# Minibinder substitutions against a SnoaL-like domain-containing protein

Target, a SnoaL-like domain-containing protein from Enterobacteriaceae: MTNSNEIAKAARNKTRIHEFYEKIYNGHDLTALVTFISENYTDHNPYIKGGRSALEAFLKHIFHVLPKIEFSIERLVAENDFVVAHTMMRKTPSDSGSMIAEFFRLEDGIIVERWDVTMRVPNESNSEQLLI

Starting binder: MTIEEIEQAAKKSMRELREKLKKVGNNKEKKKKIKKTVLIKLGKKLSPYLPPDDDDDLDDDDLISAAKALVWIFQVPP

The two are predicted to dock like this:
Amino acid sequence: MTNSNEIAKAARNKTRIHEFYEKIYNGHDLTALVTFISENYTDHNPYIKGGRSALEAFLKHIFHVLPKIEFSIERLVAENDFVVAHTMMRKTPSDSGSMIAEFFRLEDGIIVERWDVTMRVPNESNSEQLLI
Amino acid sequence: MTIEEIEQAAKKSMRELREKLKKVGNNKEKKKKIKKTVLIKLGKKLSPYLPPDDDDDLDDDDLISAAKALVWIFQVPP
Repeated sequence: MTNSNEIAKAARNKTRIHEFYEKIYNGHDLTALVTFISENYTDHNPYIKGGRSALEAFLKHIFHVLPKIEFSIERLVAENDFVVAHTMMRKTPSDSGSMIAEFFRLEDGIIVERWDVTMRVPNESNSEQLLI
Repeated sequence: MTIEEIEQAAKKSMRELREKLKKVGNNKEKKKKIKKTVLIKLGKKLSPYLPPDDDDDLDDDDLISAAKALVWIFQVPP
């Protein structure tokens, strides 16, 4: 009973994060940001200070300078109100990429809190050293 | 500016920041002021390539925000 309710919530939260990536991160449609991000949003990235409007400005600058930037989800893990995204970010189609772990907390399908960590993918690795 | 030139400008600015911070010691307020000054300078250099504001002028907070976004996305160490 309780476990099945948690499984259903986790599945809904994963769907919301997939939609956020599709519309915002990869569709670059910042007019949709308010449908995903709470007005009381907290971002723990020290480069993003000032809530939802700071996130909007941050992404606006990135999408303008890097119009082909792409964020592909390798996998999502969800538990209770949290989703963790294992993401590959490529600034251009030829970019070897950076691996990002994003942690989201959601309330009623809306993102209220976010953390990230980043790891660069080596460009000149031999065939044995690919990080995905 | 090309994407590569923007990346190199961000890298150069962060090298300048690191060098200035080494000379200041443990003074928290001096470090904060230096960080702000370098980020504003970078933001001004990038401002012709950023989306225009409604007022056509970017204030210091806008310039810092733009500089921070680009430093982060190019993974330039602070």

All structures and effects described here came from computational prediction, and real binding may differ.

## Proline 51 to methionine, leucine 70 to tyrosine, phenylalanine 74 to valine

This mutant was predicted to diminish binding greatly and was discarded. In the binder's loop, Met51 lay against target His61 and His64, where proline had met Lys60 and His64. On the third helix, Tyr70 still touched target Val65, but the smaller Val74 lost target Lys91. The binder shifted, and its first helix left target Val65 and Leu66.

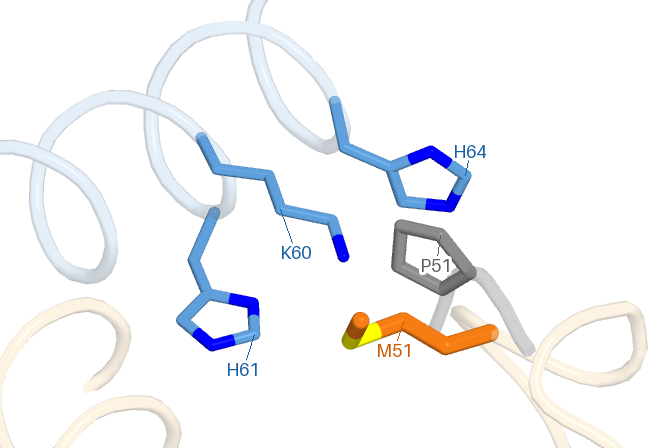
Proline 51 to methionine near target Lys60, His61 and His64, with the old binder overlaid on the new pose (old side chain gray, new orange, target blue). Only one of the repeated predictions is pictured each time, with dashes for its possible hydrogen bonds; some don't hold up in repeat predictions, and the text doesn't count them.

## Isoleucine 73 to valine

Trimming this third-helix side chain was predicted to boost binding, and the mutant became the parent sequence. Val73 kept target Ile62, Leu66 and Met89 but gave up Ile69 and Lys91. Binder Trp72 gained packing against target Ile62, Met89 and Ile100, suggesting that a smaller neighbor let its ring settle into this hydrophobic patch.

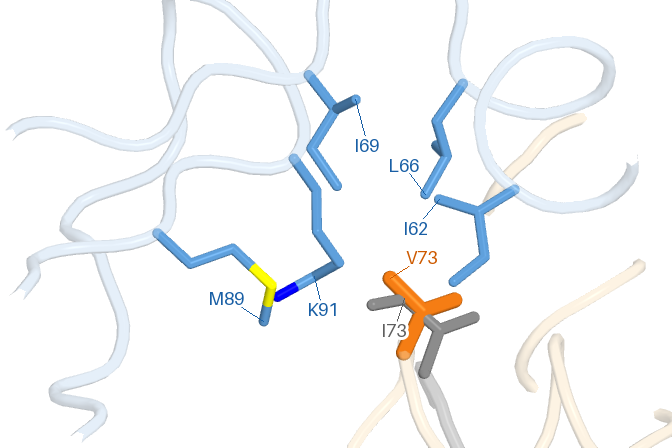
Isoleucine 73 to valine among target Ile62, Leu66, Ile69, Met89 and Lys91.

## Lysine 68 to tyrosine, phenylalanine 74 to glutamine

Together these substitutions were predicted to diminish binding sharply, and neither was kept. Tyr68, on the third helix, added target Lys49 to the existing Tyr47 contact. Phe74 had packed against target Leu66 and Lys91, whereas polar Gln74 only grazed Lys91 and Arg120. Lost hydrophobic packing was a plausible cause.

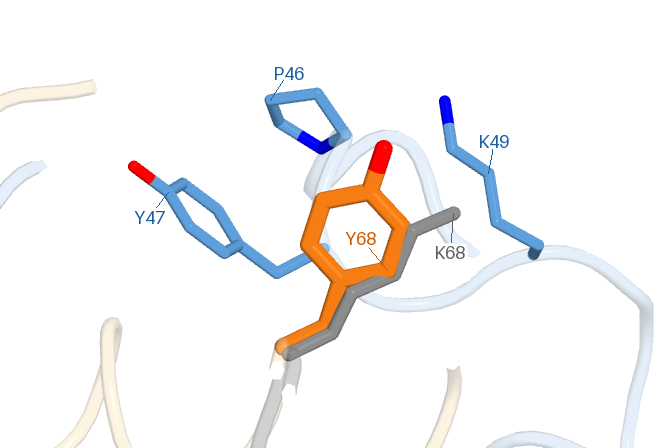
Lysine 68 to tyrosine beside target Pro46, Tyr47 and Lys49.

## Alanine 66 to valine, alanine 69 to glycine, leucine 70 to glutamate

The model predicted this mutant to diminish binding severely, so it was dropped. It could not be placed reliably on the target. The original residues had covered target His61, Phe58, Ile62 and Val65. Glycine may have loosened the third helix, or glutamate may have put charge against a nonpolar surface.

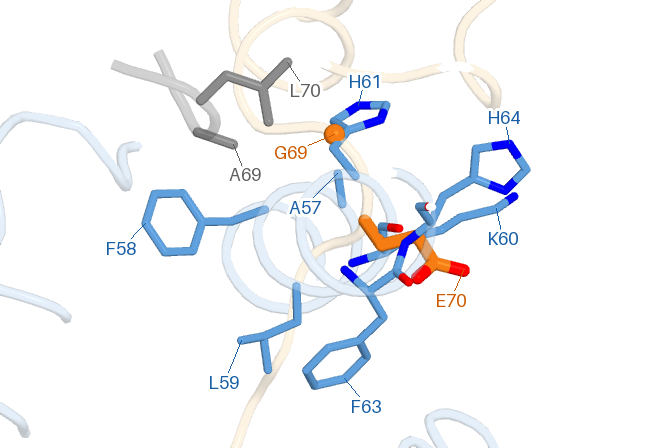
Leucine 70 to glutamate and alanine 69 to glycine, overlaid on the earlier pose near target Phe58 and His61.

## Aspartate 62 to leucine, tryptophan 72 to threonine

Binding was predicted to diminish greatly, and the parent sequence stayed. Binder position 62, on the third helix, only brushed target His61 with either side chain. Trp72 had spanned target Tyr47, Phe58, Ile62, Met89, Ile100 and Thr118, while threonine reached only Phe58, probably leaving that hollow unfilled.

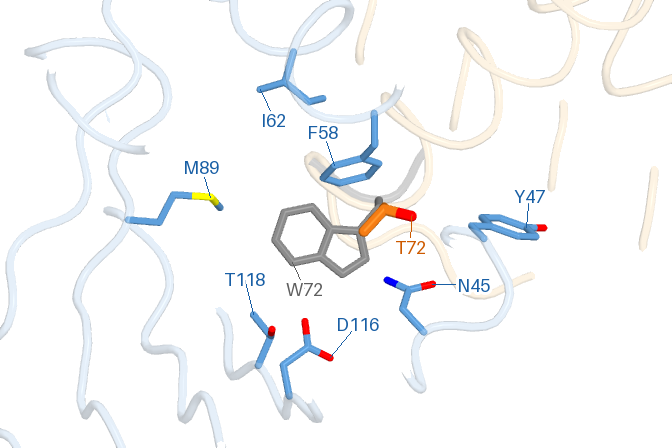
Tryptophan 72 to threonine amid target Tyr47, Phe58, Ile62, Met89 and Thr118.

## Proline 78 to leucine

This substitution was predicted to leave binding essentially unchanged and was not adopted. Leucine at the binder's tip reached target Tyr47, where proline had made no lasting contact, while binder Gln75 lost a backbone hydrogen bond to target Arg120.

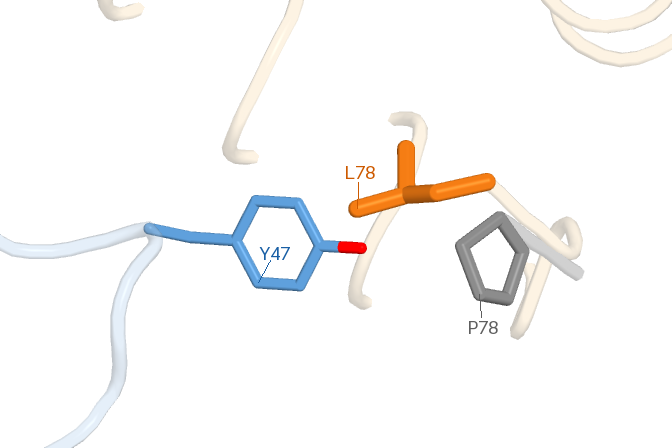
Proline 78 to leucine beside target Tyr47.

## Aspartate 54 to glutamine, tryptophan 72 to valine

The pair was predicted to diminish binding markedly and was set aside. Binder loop position 54 had no stable target contact before or after. Val72 retained only target Tyr47 and Phe58, suggesting that a hydrophobic side chain also needed tryptophan's reach.

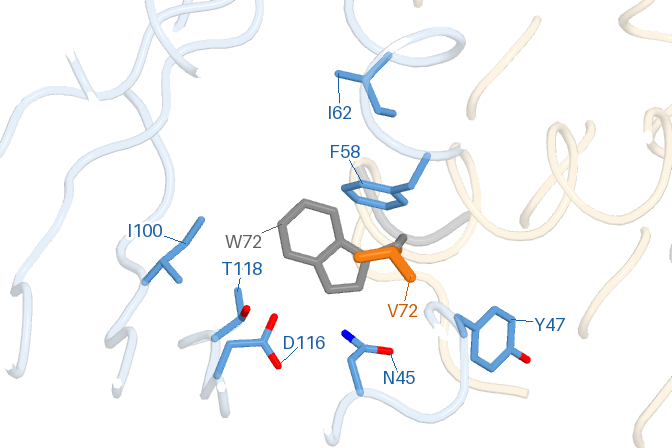
Tryptophan 72 to valine amid target Tyr47, Phe58, Ile62, Ile100 and Thr118.

## Arginine 15 to asparagine, alanine 66 to aspartate

This mutant was predicted to diminish binding and went no further. Position 15, on the binder's first helix, stayed clear of the target. Where alanine had rested on target His61, Asp66 hydrogen-bonded to His61 and His64 and touched Val65. However, binder Ile3, Pro51 and Ala69 lost target Leu66, Lys60 and Phe58, respectively, so the new bonds may have cost packing elsewhere.

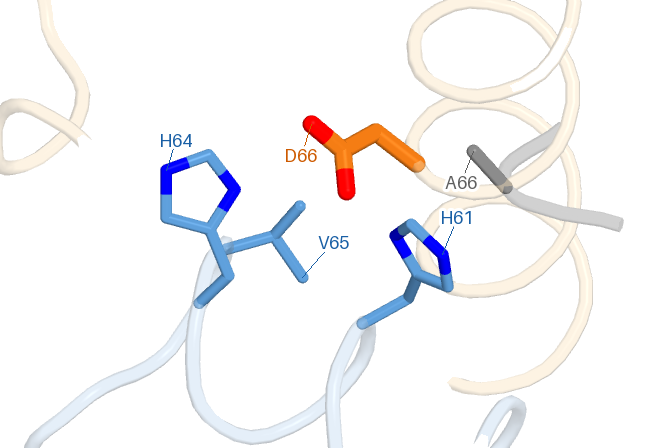
Alanine 66 to aspartate beside target His61, His64 and Val65.

## Lysine 68 to leucine, proline 77 to tryptophan

These substitutions were predicted to boost binding, and both entered the parent sequence. Leu68 kept target Tyr47 and added Lys49. In the binder's tail, Pro77 had merely skimmed target Arg120, whereas Trp77 packed against Tyr47. Nonpolar cover for that ring may have outweighed losing binder Gln75's backbone bond to Arg120, though neither substitution was tested alone.

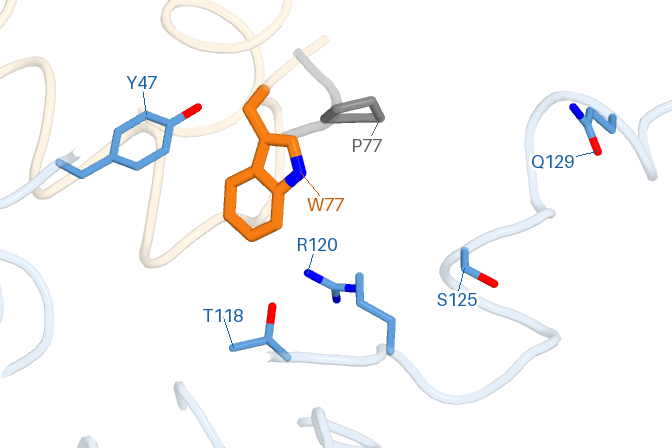
Proline 77 to tryptophan near target Tyr47, Thr118 and Arg120.

## Alanine 66 to glutamate, valine 73 to arginine, glutamine 75 to asparagine

Predicted to diminish binding drastically, this mutant was rejected. No dependable bound arrangement emerged. Ala66 had touched target His61, and Gln75 had grazed target Ser98, Thr118 and Arg120. Arginine probably fitted poorly in valine's hydrophobic site against target Ile62, Leu66 and Met89, although the other substitutions could have contributed.

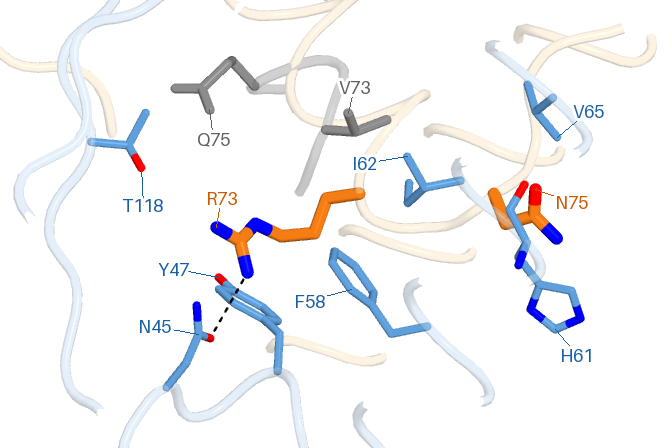
Valine 73 to arginine and glutamine 75 to asparagine near target Phe58, Ile62, Val65 and Thr118.

## Leucine 50 to phenylalanine, leucine 68 to phenylalanine, valine 73 to alanine

This combination was predicted to boost binding and became the parent sequence. In the binder's loop, Phe50 packed against target His61, which leucine had only brushed. Phe68 exchanged target Lys49 for Asn45 and Phe58 while keeping Tyr47, and Ala73 retained only target Ile62. Binder Trp72 left Tyr47 and binder Leu39 reached it, while binder Asp53 and Asp54 formed salt bridges with target Lys60. Aromatic packing and charge pairing may both have helped.

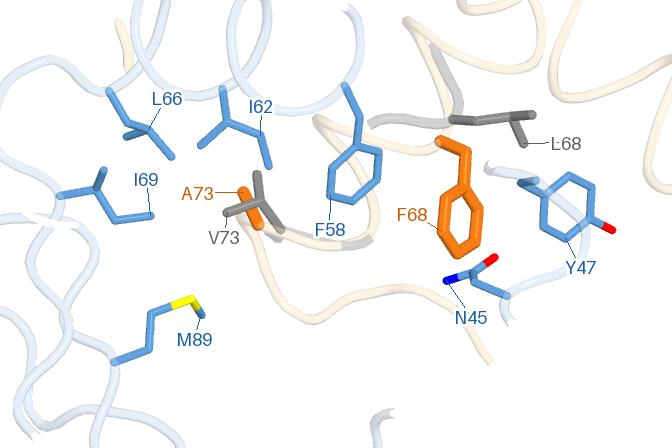
Valine 73 to alanine and leucine 68 to phenylalanine near target Asn45, Tyr47, Phe58 and Ile62.

## Alanine 69 to leucine

On its own, this substitution was predicted to diminish binding greatly, and alanine was retained. Ala69 had nestled against target Phe58 and Ile62, but the mutant had no convincing placement. The space was probably too tight for leucine.

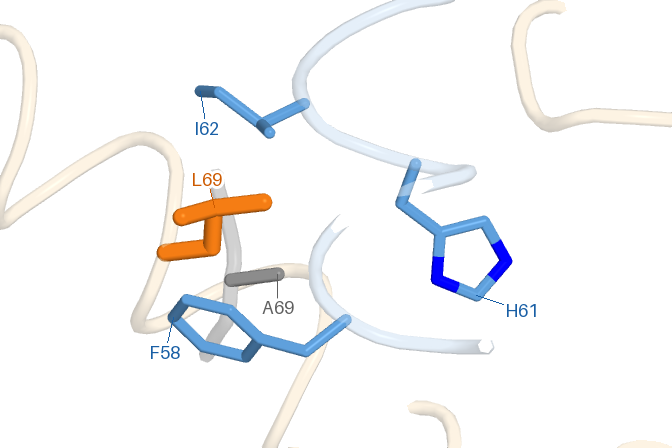
Alanine 69 to leucine beside target Phe58, His61 and Ile62.

## Proline 52 to leucine, alanine 66 to glutamine, alanine 73 to valine

The prediction was for strongly diminished binding, so the parent sequence stood. Binder loop position 52 went from grazing target His64 to grazing Lys60. Gln66 kept target His61, and Val73 regained target Leu66 and Met89. Yet binder Pro51 lost Lys60 and His61, and binder Asp54 lost its salt bridge, pointing to a disturbed loop.

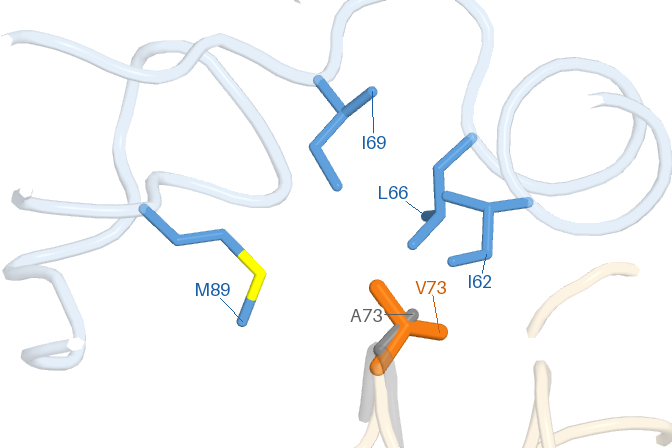
Alanine 73 to valine among target Ile62, Leu66, Ile69 and Met89.

## Proline 78 to leucine, with tryptophan at 77

In this background, leucine was predicted neither to boost nor to diminish binding appreciably, and proline stayed. Leu78 only skimmed target Arg120, adding little over the unengaged proline.

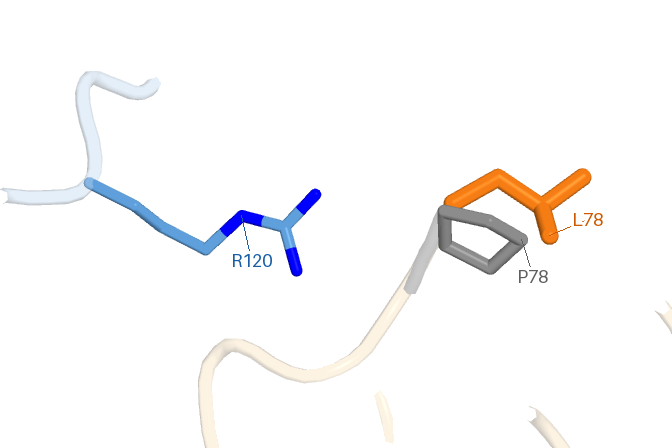
Proline 78 to leucine beside target Arg120.

## Serine 47 to phenylalanine, tyrosine 49 to glutamate, proline 78 to leucine

This mutant was predicted to diminish binding steeply and was abandoned. On the binder's second helix, Phe47 met target His61, His64 and Val65, where serine had made no lasting contact. Glu49 hydrogen-bonded to His64, which tyrosine had only brushed, and position 78 stayed free. The binder shifted and its Pro51 lost target Lys60, His61 and His64, possibly outweighing the gains.

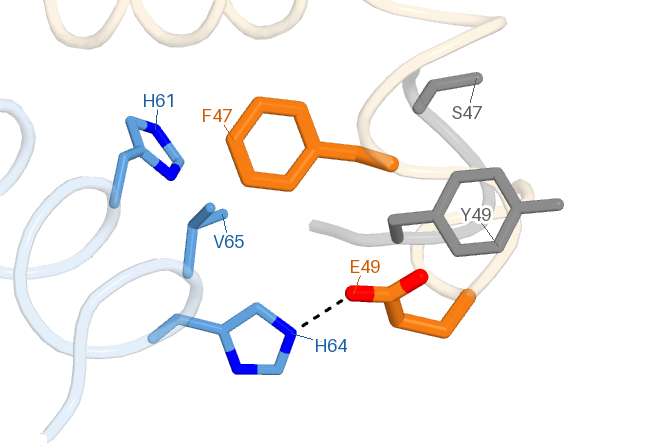
Serine 47 to phenylalanine and tyrosine 49 to glutamate near target His61, His64 and Val65.

## Isoleucine 6 to methionine, serine 47 to phenylalanine, glutamine 75 to asparagine

These substitutions were predicted to diminish binding greatly and were not kept. Met6 loosened the first helix's contact with target Val65, and Phe47, like serine, found no stable partner. The shorter Asn75 still bonded to target Arg120 through the backbone, but traded glutamine's Thr118 hydrogen bond for one to Ser98 and lost packing on Met89. Binder Pro51 again lost its contacts, leaving several possible causes.

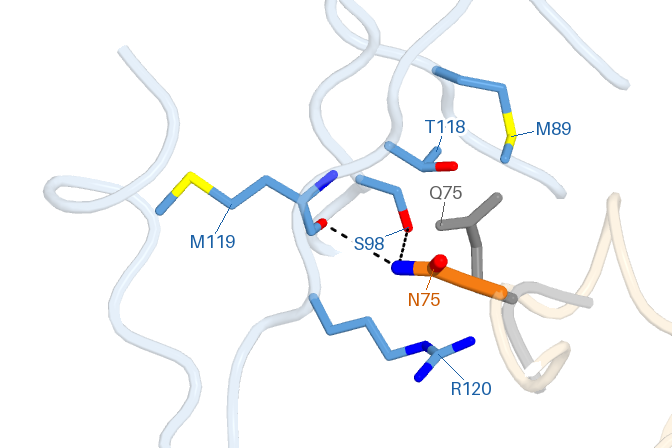
Glutamine 75 to asparagine near target Met89, Ser98, Thr118 and Arg120.

## The resulting binder

The best design carried leucine 50 to phenylalanine, lysine 68 to phenylalanine, isoleucine 73 to alanine and proline 77 to tryptophan. It had a confidently modelled interface and was predicted to bind far better than the starting binder.

Final sequence: MTIEEIEQAAKKSMRELREKLKKVGNNKEKKKKIKKTVLIKLGKKLSPYFPPDDDDDLDDDDLISAAFALVWAFQVWP

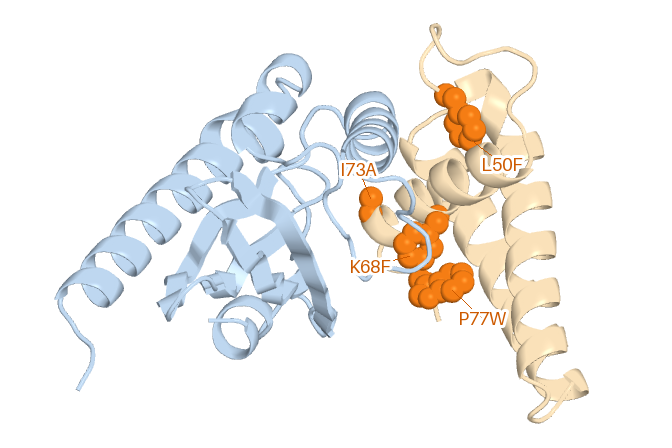
The whole final complex, with the target pale blue, the binder pale orange and substituted side chains as orange spheres.

## What the target favored

The predictions favored a large aromatic, binder Trp72, against target Phe58, Ile62, Met89 and Ile100, with small residues at binder positions 69 and 73. They also favored binder Phe68 and Trp77 around target Tyr47, and hydrophobic binder Leu70 and Phe74 against target Val65 and Leu66. In the best model, binder Phe50 and Pro51 covered target His61, binder Asp53 and Asp54 paired with target Lys60, and binder Gln75 bonded to target Thr118 and Arg120.

The clearest substitution to avoid was a bulky residue at binder position 69. Shrinking Trp72, replacing Ala66, putting charge at 70 or 73, and dislodging Pro51 also accompanied weaker predicted binding, though always in mutants with several substitutions.